Side-chain replacements in a nanobody against a Serendipita indica Crinkler domain protein

The target is the Crinkler effector protein N-terminal domain-containing protein from Serendipita indica.

Target sequence: MASEQNSKFFFADINNPQHVAMVTLSRSDTVGELQHQIQQRRYKDVNPFKIDLFQVDISDEGDLAQKIEEKSKDLGSPLRATYPIYEYYASPPPAKMVHILVRCSASPHDELRDKEEARGRRRPRCEAKKDP

Starting nanobody, numbered sequentially along the chain: EVQLVESGGGLVQAGGSLRLFCAASGFTVSSYNMAWLRQAPGKRREWVALIETDGTTGYADSVKDRFTISRDNAKNTVSLQMNSLKPEDTAIYFCARIENYRYSLWGQGTQVTVSS

Predicted starting complex, target first:
Amino acid sequence: MASEQNSKFFFADINNPQHVAMVTLSRSDTVGELQHQIQQRRYKDVNPFKIDLFQVDISDEGDLAQKIEEKSKDLGSPLRATYPIYEYYASPPPAKMVHILVRCSASPHDELRDKEEARGRRRPRCEAKKDP
Amino acid sequence: EVQLVESGGGLVQAGGSLRLFCAASGFTVSSYNMAWLRQAPGKRREWVALIETDGTTGYADSVKDRFTISRDNAKNTVSLQMNSLKPEDTAIYFCARIENYRYSLWGQGTQVTVSS
């Protein structure tokens, strides 16, 4: 039987870290395909080019939201869409971790929030004062 | 002292076979995920095959059903059996050790040339 290896990649939005989701892809697929799958899963109304992905290794034990907040202050460069996933994940990543953080720069909700921030108005406390 | 050395490359006709070997020094291959990659002239290095510590294997679509990765723990080696070789398989083949999802050690490579 031919070995088609798919790996599970757990991801969370930087501004909504409680909701970890998963996509399944081969590590031979490109980061662009990973972006597409993430977009189809949680960002259907967003232009894929507005979605940046970041490689992380964050244990989903303890306070995941706090760990994501801390990591979001030092993310480095986004994953490059033309690169195969195995350039970042040379072997399948383990369960019980978040592997990818997503920064979405143009959701309709974020655009409304940005305009309100420009006028000095903030939405409820659960909304991101902690934007990088 | 810690190193990987590939061997077994050479010139072979299309449709032929070769077996590559990767000898490890200074560490035990069975303790790490190990991979073969290749780089054709003017192209980016691409992944070919993976063997995990538990023996699970994986292959790039381009080599699936033609190549087989294996590990000999007694000899501390990883091998790549390459069958039904095509001119497109011409490349320098590299063995690599993986730590924390990253390639942490590379051999110097062995040349495989497949003539049409």

Every structure and every effect on binding described here is computed, not measured.

What does p.Tyr59Trp do in the nanobody's CDR2?

Prediction: The replacement is expected to be beneficial, and it is kept. Tyr59 only grazes the target's Ser3, whereas tryptophan rests against it. The larger ring system probably reaches the target's N-terminal segment more easily.

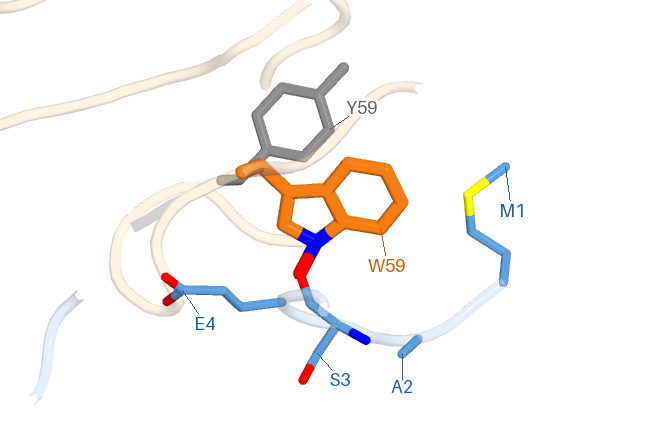
Here p.Tyr59Trp is shown with target Met1 to Glu4, with the old side chain gray, the new one orange and target residues blue. Only one of the repeated predictions is pictured each time, with dashes for its possible hydrogen bonds; the text goes by what most predictions agree on, which may be fewer bonds.

What happens when p.Asn33Tyr in CDR1 is paired with p.Leu50Pro in CDR2?

Prediction: This variant is expected to be a much weaker binder than the best design so far. Asn33 hydrogen-bonds to the target's Ser91 and Leu50 lies against its Pro92, but the variant cannot be placed reliably. Tyrosine may crowd the site, or proline may distort the nanobody's backbone.

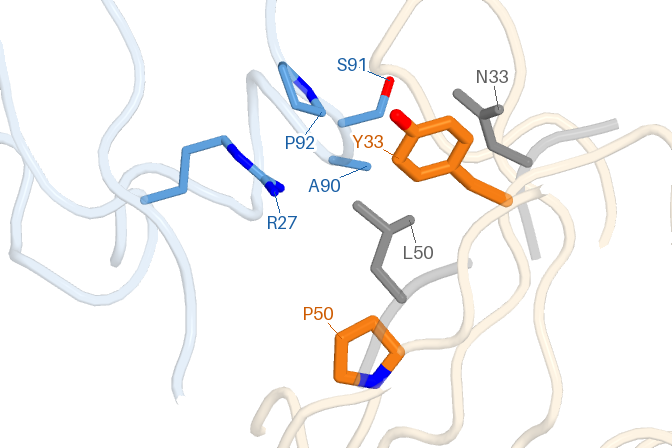
The replacements p.Asn33Tyr and p.Leu50Pro appear with target Arg27, Ala90, Ser91 and Pro92.

How does p.Asn33Thr fare alongside the reversion p.Trp59Tyr?

Prediction: The pair is predicted to be strongly deleterious. Thr33 loses the hydrogen bond to the target's Ser91, and Tyr59 gives up packing against target Ser3 for a faint contact with Glu4. The nanobody's Leu50 and Glu52 also come away from target Pro92. Undoing the first round probably explains part of the loss, and the missing hydrogen bond may add to it.

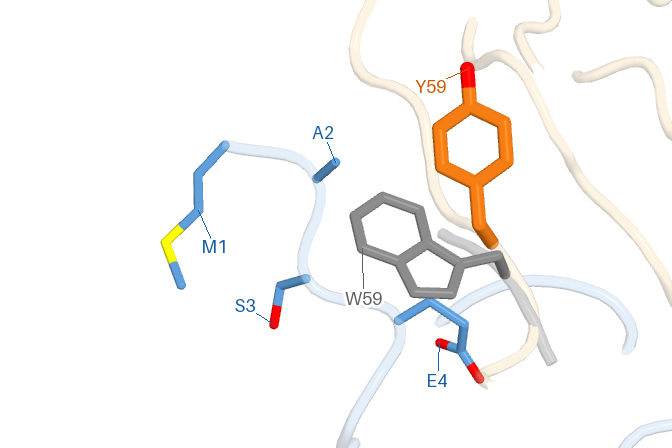
The reversion p.Trp59Tyr is drawn beside target Met1 to Glu4.

What if CDR3 takes both p.Tyr101Val and p.Tyr103Trp?

Prediction: A stronger binder is expected, and both replacements carry forward. Val101 no longer touches the target's Ser91 and Pro94, but keeps contact with Tyr89 and Pro93 and the backbone-to-backbone hydrogen bond with Ala90. Trp103 still sits against target Ala90 and adds a hydrogen bond to the backbone of Tyr86, a job suited to its ring NH.

Between them, the nanobody's Arg102 now meets target Gln55 and forms a salt bridge with target Asp57. This round alone cannot divide the credit.

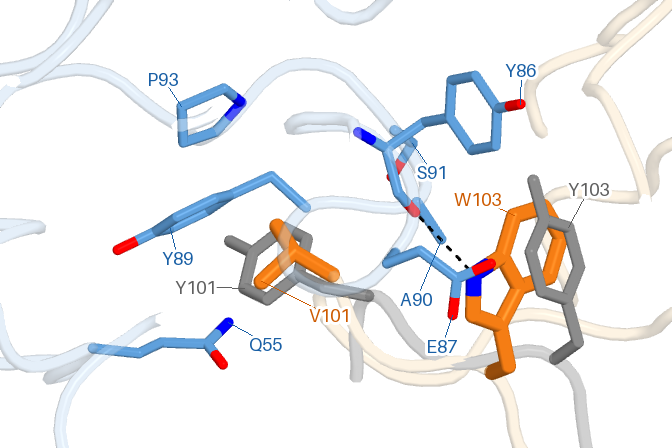
Both p.Tyr101Val and p.Tyr103Trp are shown among target residues including Gln55, Tyr86, Ala90 and Pro93.

Does p.Leu50Ile, an exchange of isomers in CDR2, make a difference?

Prediction: It is predicted to be highly deleterious. Either side chain lies against the target's Ser91, so the contacts do not explain the drop. Isoleucine branches closer to the backbone and may fit less comfortably.

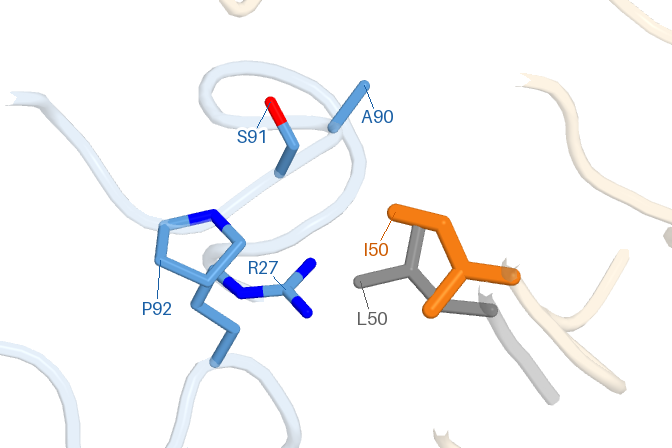
Target Arg27 and Ala90 to Pro92 are drawn around p.Leu50Ile.

What follows from p.Ile98Pro in CDR3?

Prediction: The result is expected to be a far weaker binder. Ile98 covers the target's Ala90 and Ser91, while the proline variant has no dependable binding arrangement. Proline removes a backbone NH and restricts the chain, which could reshape CDR3.

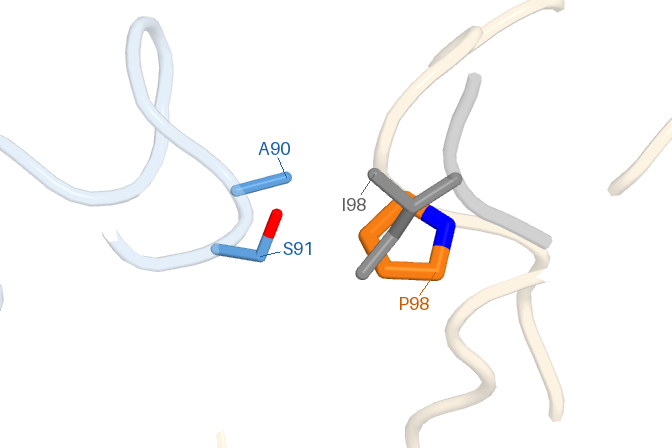
The p.Ile98Pro variant is laid onto the earlier design's pose, beside target Ala90 and Ser91.

How does the design respond to arginines in CDR1 and CDR2, p.Asn33Arg and p.Gly58Arg?

Prediction: Together they are predicted to be severely deleterious. Beforehand, Asn33 hydrogen-bonds to the target's Ser91 and Gly58 just brushes its Gln5. Afterwards, the complex is too uncertain to read. A long, charged side chain may be hard to accommodate at either position.

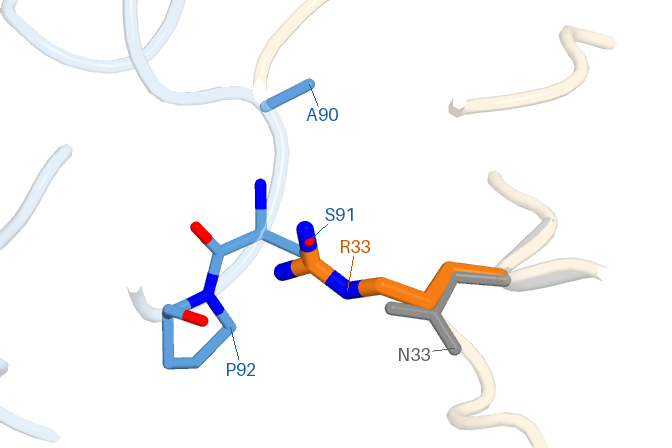
The replacement p.Asn33Arg is overlaid on the earlier pose, with target Ala90 to Pro92.

What comes of combining p.Asn33Asp in CDR1 with p.Ile98Val in CDR3?

Prediction: This is expected to be a stronger binder, and it becomes the best design so far. Aspartate, close to asparagine in shape, preserves the hydrogen bond and packing with the target's Ser91. The smaller Val98 stays on target Ala90 but leaves Ser91, and the nanobody's Asn100 gains a hydrogen bond to target Asp57. CDR3 may settle more favorably, though either replacement could be responsible.

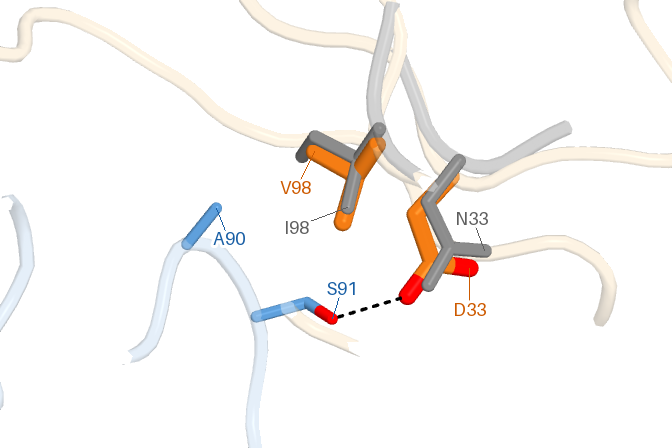
Target Ala90 and Ser91 accompany p.Asn33Asp and p.Ile98Val.

What is the effect of p.Thr56Tyr in CDR2?

Prediction: A much weaker binder is expected. Thr56 has no lasting contact with the target, whereas tyrosine hydrogen-bonds to the backbone of target Ala2, Ser3 and Glu4 and leans on Ala2 and Ser3. The nanobody's Trp103 also picks up target Glu87. These gains leave the loss unexplained, a reminder that added contacts need not improve a design.

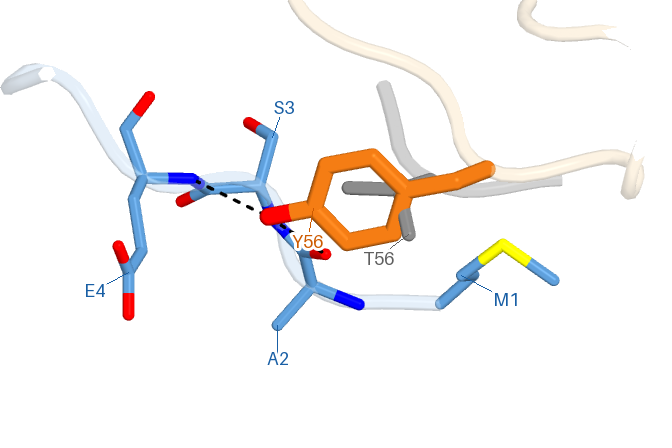
The replacement p.Thr56Tyr is shown with target Met1 to Glu4.

What does an aromatic ring do in CDR3, through p.Val98Tyr?

Prediction: The replacement is predicted to be strongly deleterious. Valine sits against the target's Ala90, but with tyrosine no convincing complex emerges. The ring is plausibly too large for a space that accepts valine or isoleucine.

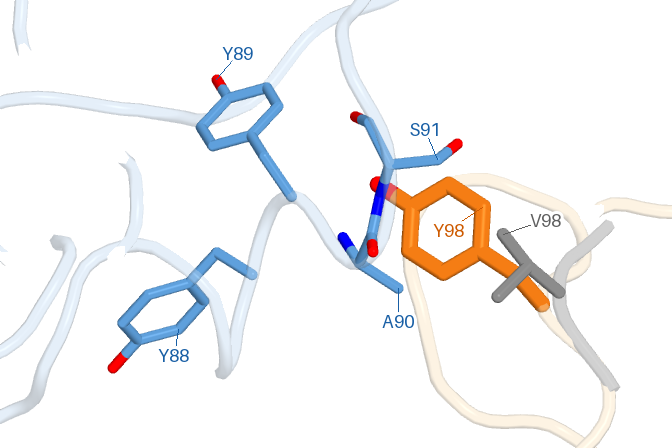
The p.Val98Tyr variant is superimposed on the earlier pose, with target Tyr88 to Ser91.

Where do p.Asp33His and the reversion p.Trp103Tyr take the design?

Prediction: They are expected to make a far weaker binder. His33 still touches the target's Ser91 and Tyr103 its Ala90, but the hydrogen bonds from these positions to Ser91 and the Tyr86 backbone disappear. The nanobody's Arg102 also loses target Gln55 and Asp57. New packing between Trp59 and target Gln5 apparently cannot compensate.

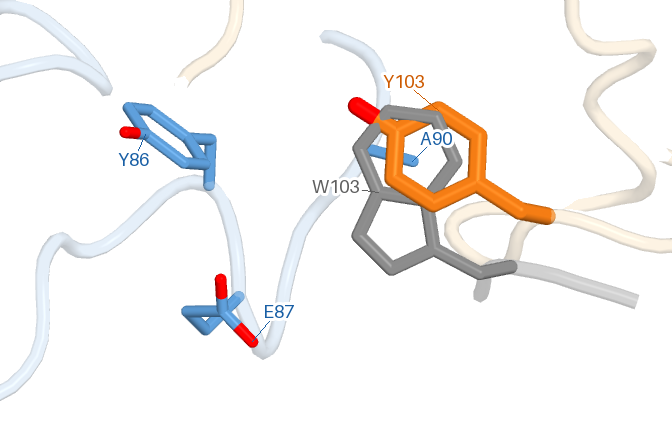
The reversion p.Trp103Tyr appears with target Tyr86, Glu87 and Ala90.

How do p.Val98Ile and p.Val101Thr act together in CDR3?

Prediction: The combination is predicted to be deleterious. Ile98 regains the target's Ser91, and Thr101 keeps valine's backbone bond to target Ala90 and its contact with Pro93. The nanobody's Trp47, Leu50 and Trp59 add packing against target Gln5, Pro92 and Met1, respectively, but Asn100 loses its hydrogen bond to target Asp57. That loss, or a polar hydroxyl near the target's proline, may outweigh the gains.

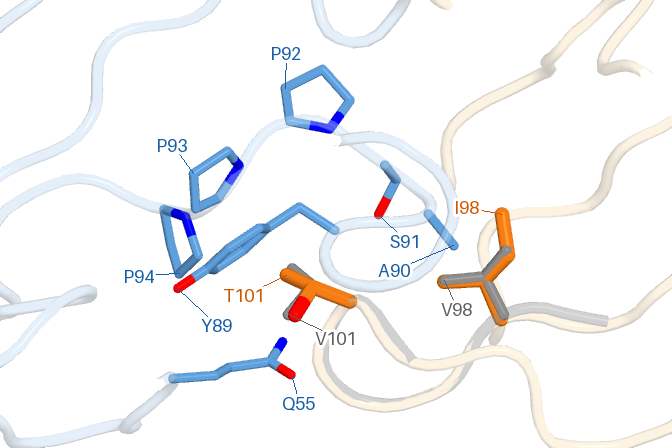
Both p.Val98Ile and p.Val101Thr are drawn with target Gln55 and Tyr89 to Pro94.

What happens when p.Arg102Glu reverses a charge in CDR3?

Prediction: The nanobody is expected to become a much weaker binder. Arg102 lies along the target's Gln55 and pairs with its Asp57, and the glutamate variant finds no trustworthy placement. A likely reason is that attraction to the aspartate turns into repulsion.

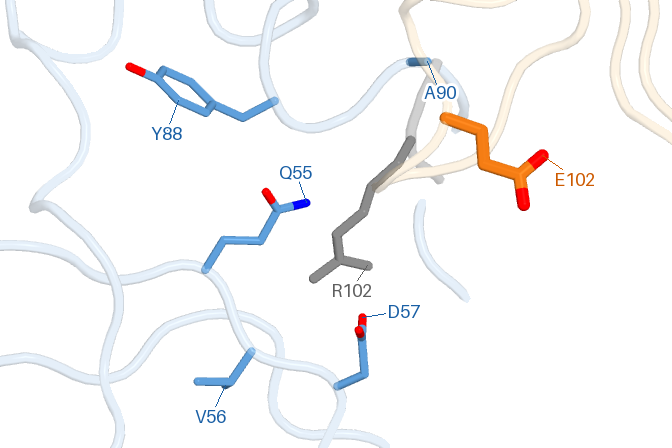
The p.Arg102Glu variant is laid onto the earlier pose, near target residues including Gln55 and Asp57.

What does p.Trp59Leu change in CDR2?

Prediction: It is predicted to be neutral, and Trp59 stays. By this stage, position 59 holds the target's Gln5 through a backbone hydrogen bond, which leucine also makes. The nanobody's Trp47 gains contact with target Glu4. Reliance on the backbone may explain the tolerance, although tyrosine's earlier showing suggests the side chain still counts.

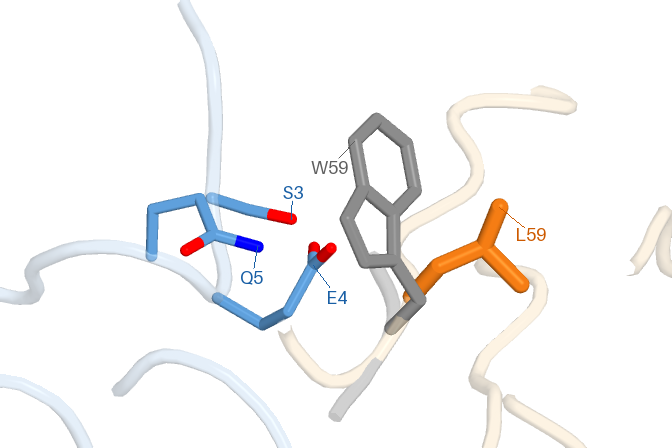
Target Ser3, Glu4 and Gln5 are shown beside p.Trp59Leu.

How does a small polar residue do in CDR2, with p.Leu50Ser?

Prediction: This one is expected to be a weaker binder. Leucine rests on the target's Ser91, while serine makes no consistent contact and is probably too short. Taken with the isoleucine round, this suggests that both reach and shape matter.

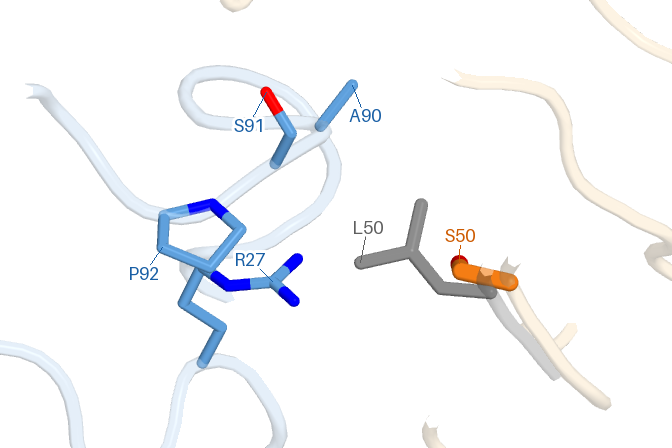
The replacement p.Leu50Ser appears with target Arg27 and Ala90 to Pro92.

What does p.Trp103Tyr do on its own?

Prediction: It is predicted to be highly deleterious. Tyrosine retains contact with the target's Ala90 but loses the hydrogen bond to the Tyr86 backbone, and the nanobody's Arg102 slips off target Gln55. This round isolates the value of Trp103, whose ring probably both positions a hydrogen bond donor and supports its neighbor.

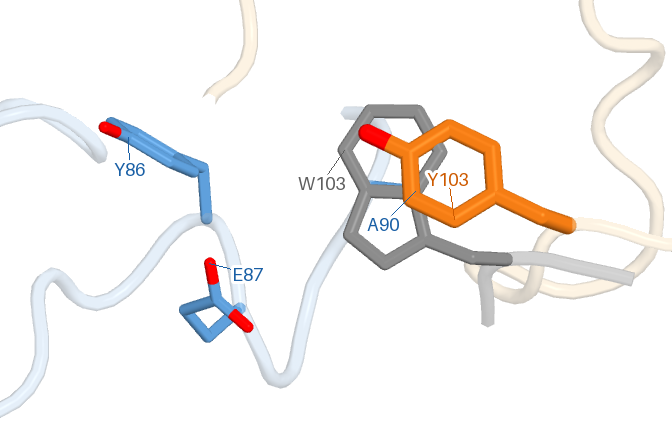
The single replacement p.Trp103Tyr is drawn with target Tyr86, Glu87 and Ala90.

What comes of adding a side chain in CDR2 with p.Gly58Ser?

Prediction: The replacement is predicted to be beneficial and is kept. Gly58 has no persistent target contact in the best design so far, whereas serine nestles against the target's Gln5. A small side chain may fill a gap without crowding it.

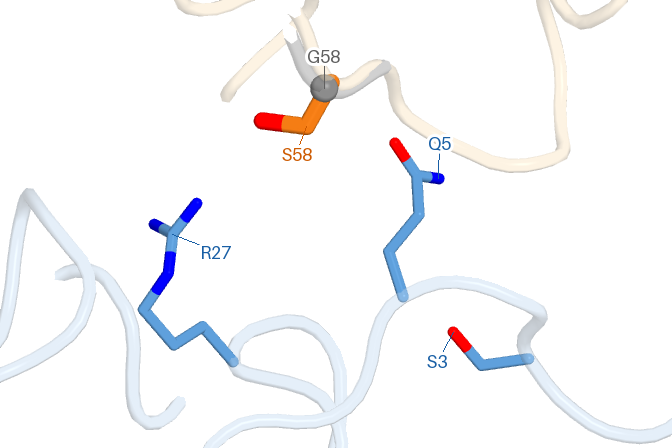
Target Ser3, Gln5 and Arg27 are shown around p.Gly58Ser.

The best design overall carries p.Asn33Asp, p.Gly58Ser, p.Tyr59Trp, p.Ile98Val, p.Tyr101Val and p.Tyr103Trp. It is expected to be a far stronger binder than the starting nanobody, and its interface is modelled with confidence.

Final sequence: EVQLVESGGGLVQAGGSLRLFCAASGFTVSSYDMAWLRQAPGKRREWVALIETDGTTSWADSVKDRFTISRDNAKNTVSLQMNSLKPEDTAIYFCARVENVRWSLWGQGTQVTVSS

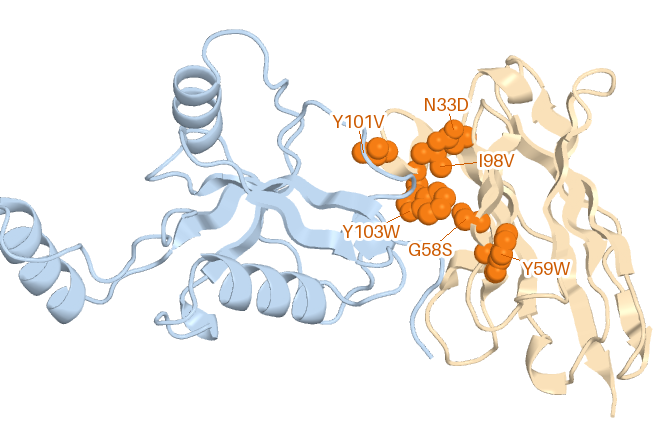
The final complex has the target in pale blue and the nanobody in pale orange, with side chains that differ from the start as orange spheres.

Against this target, the predictions favor a close fit around its Tyr86 to Pro93 stretch. On the nanobody, that means a short hydrogen-bonding residue such as aspartate at 33 and leucine at 50, both facing target Ser91. Compact valines suit 98 and 101, though neither is introduced alone. Tryptophan is preferred at 103 for its bond to the target's Tyr86 backbone, and positively charged arginine at 102 complements target Asp57. The unchanged Trp47 and Glu52 add contacts with target Tyr86 and Pro92.

Near the target's N-terminus, the predictions favor a small serine at 58 and tryptophan or leucine at 59, both positions meeting target Gln5, while the nanobody's Lys64 pairs with target Glu4. They argue against proline or tyrosine at 98, isoleucine or serine at 50, tyrosine at 56 or 103, and a negative charge at 102. Bulky residues at 33 also look unfavorable, although they appear only alongside other replacements.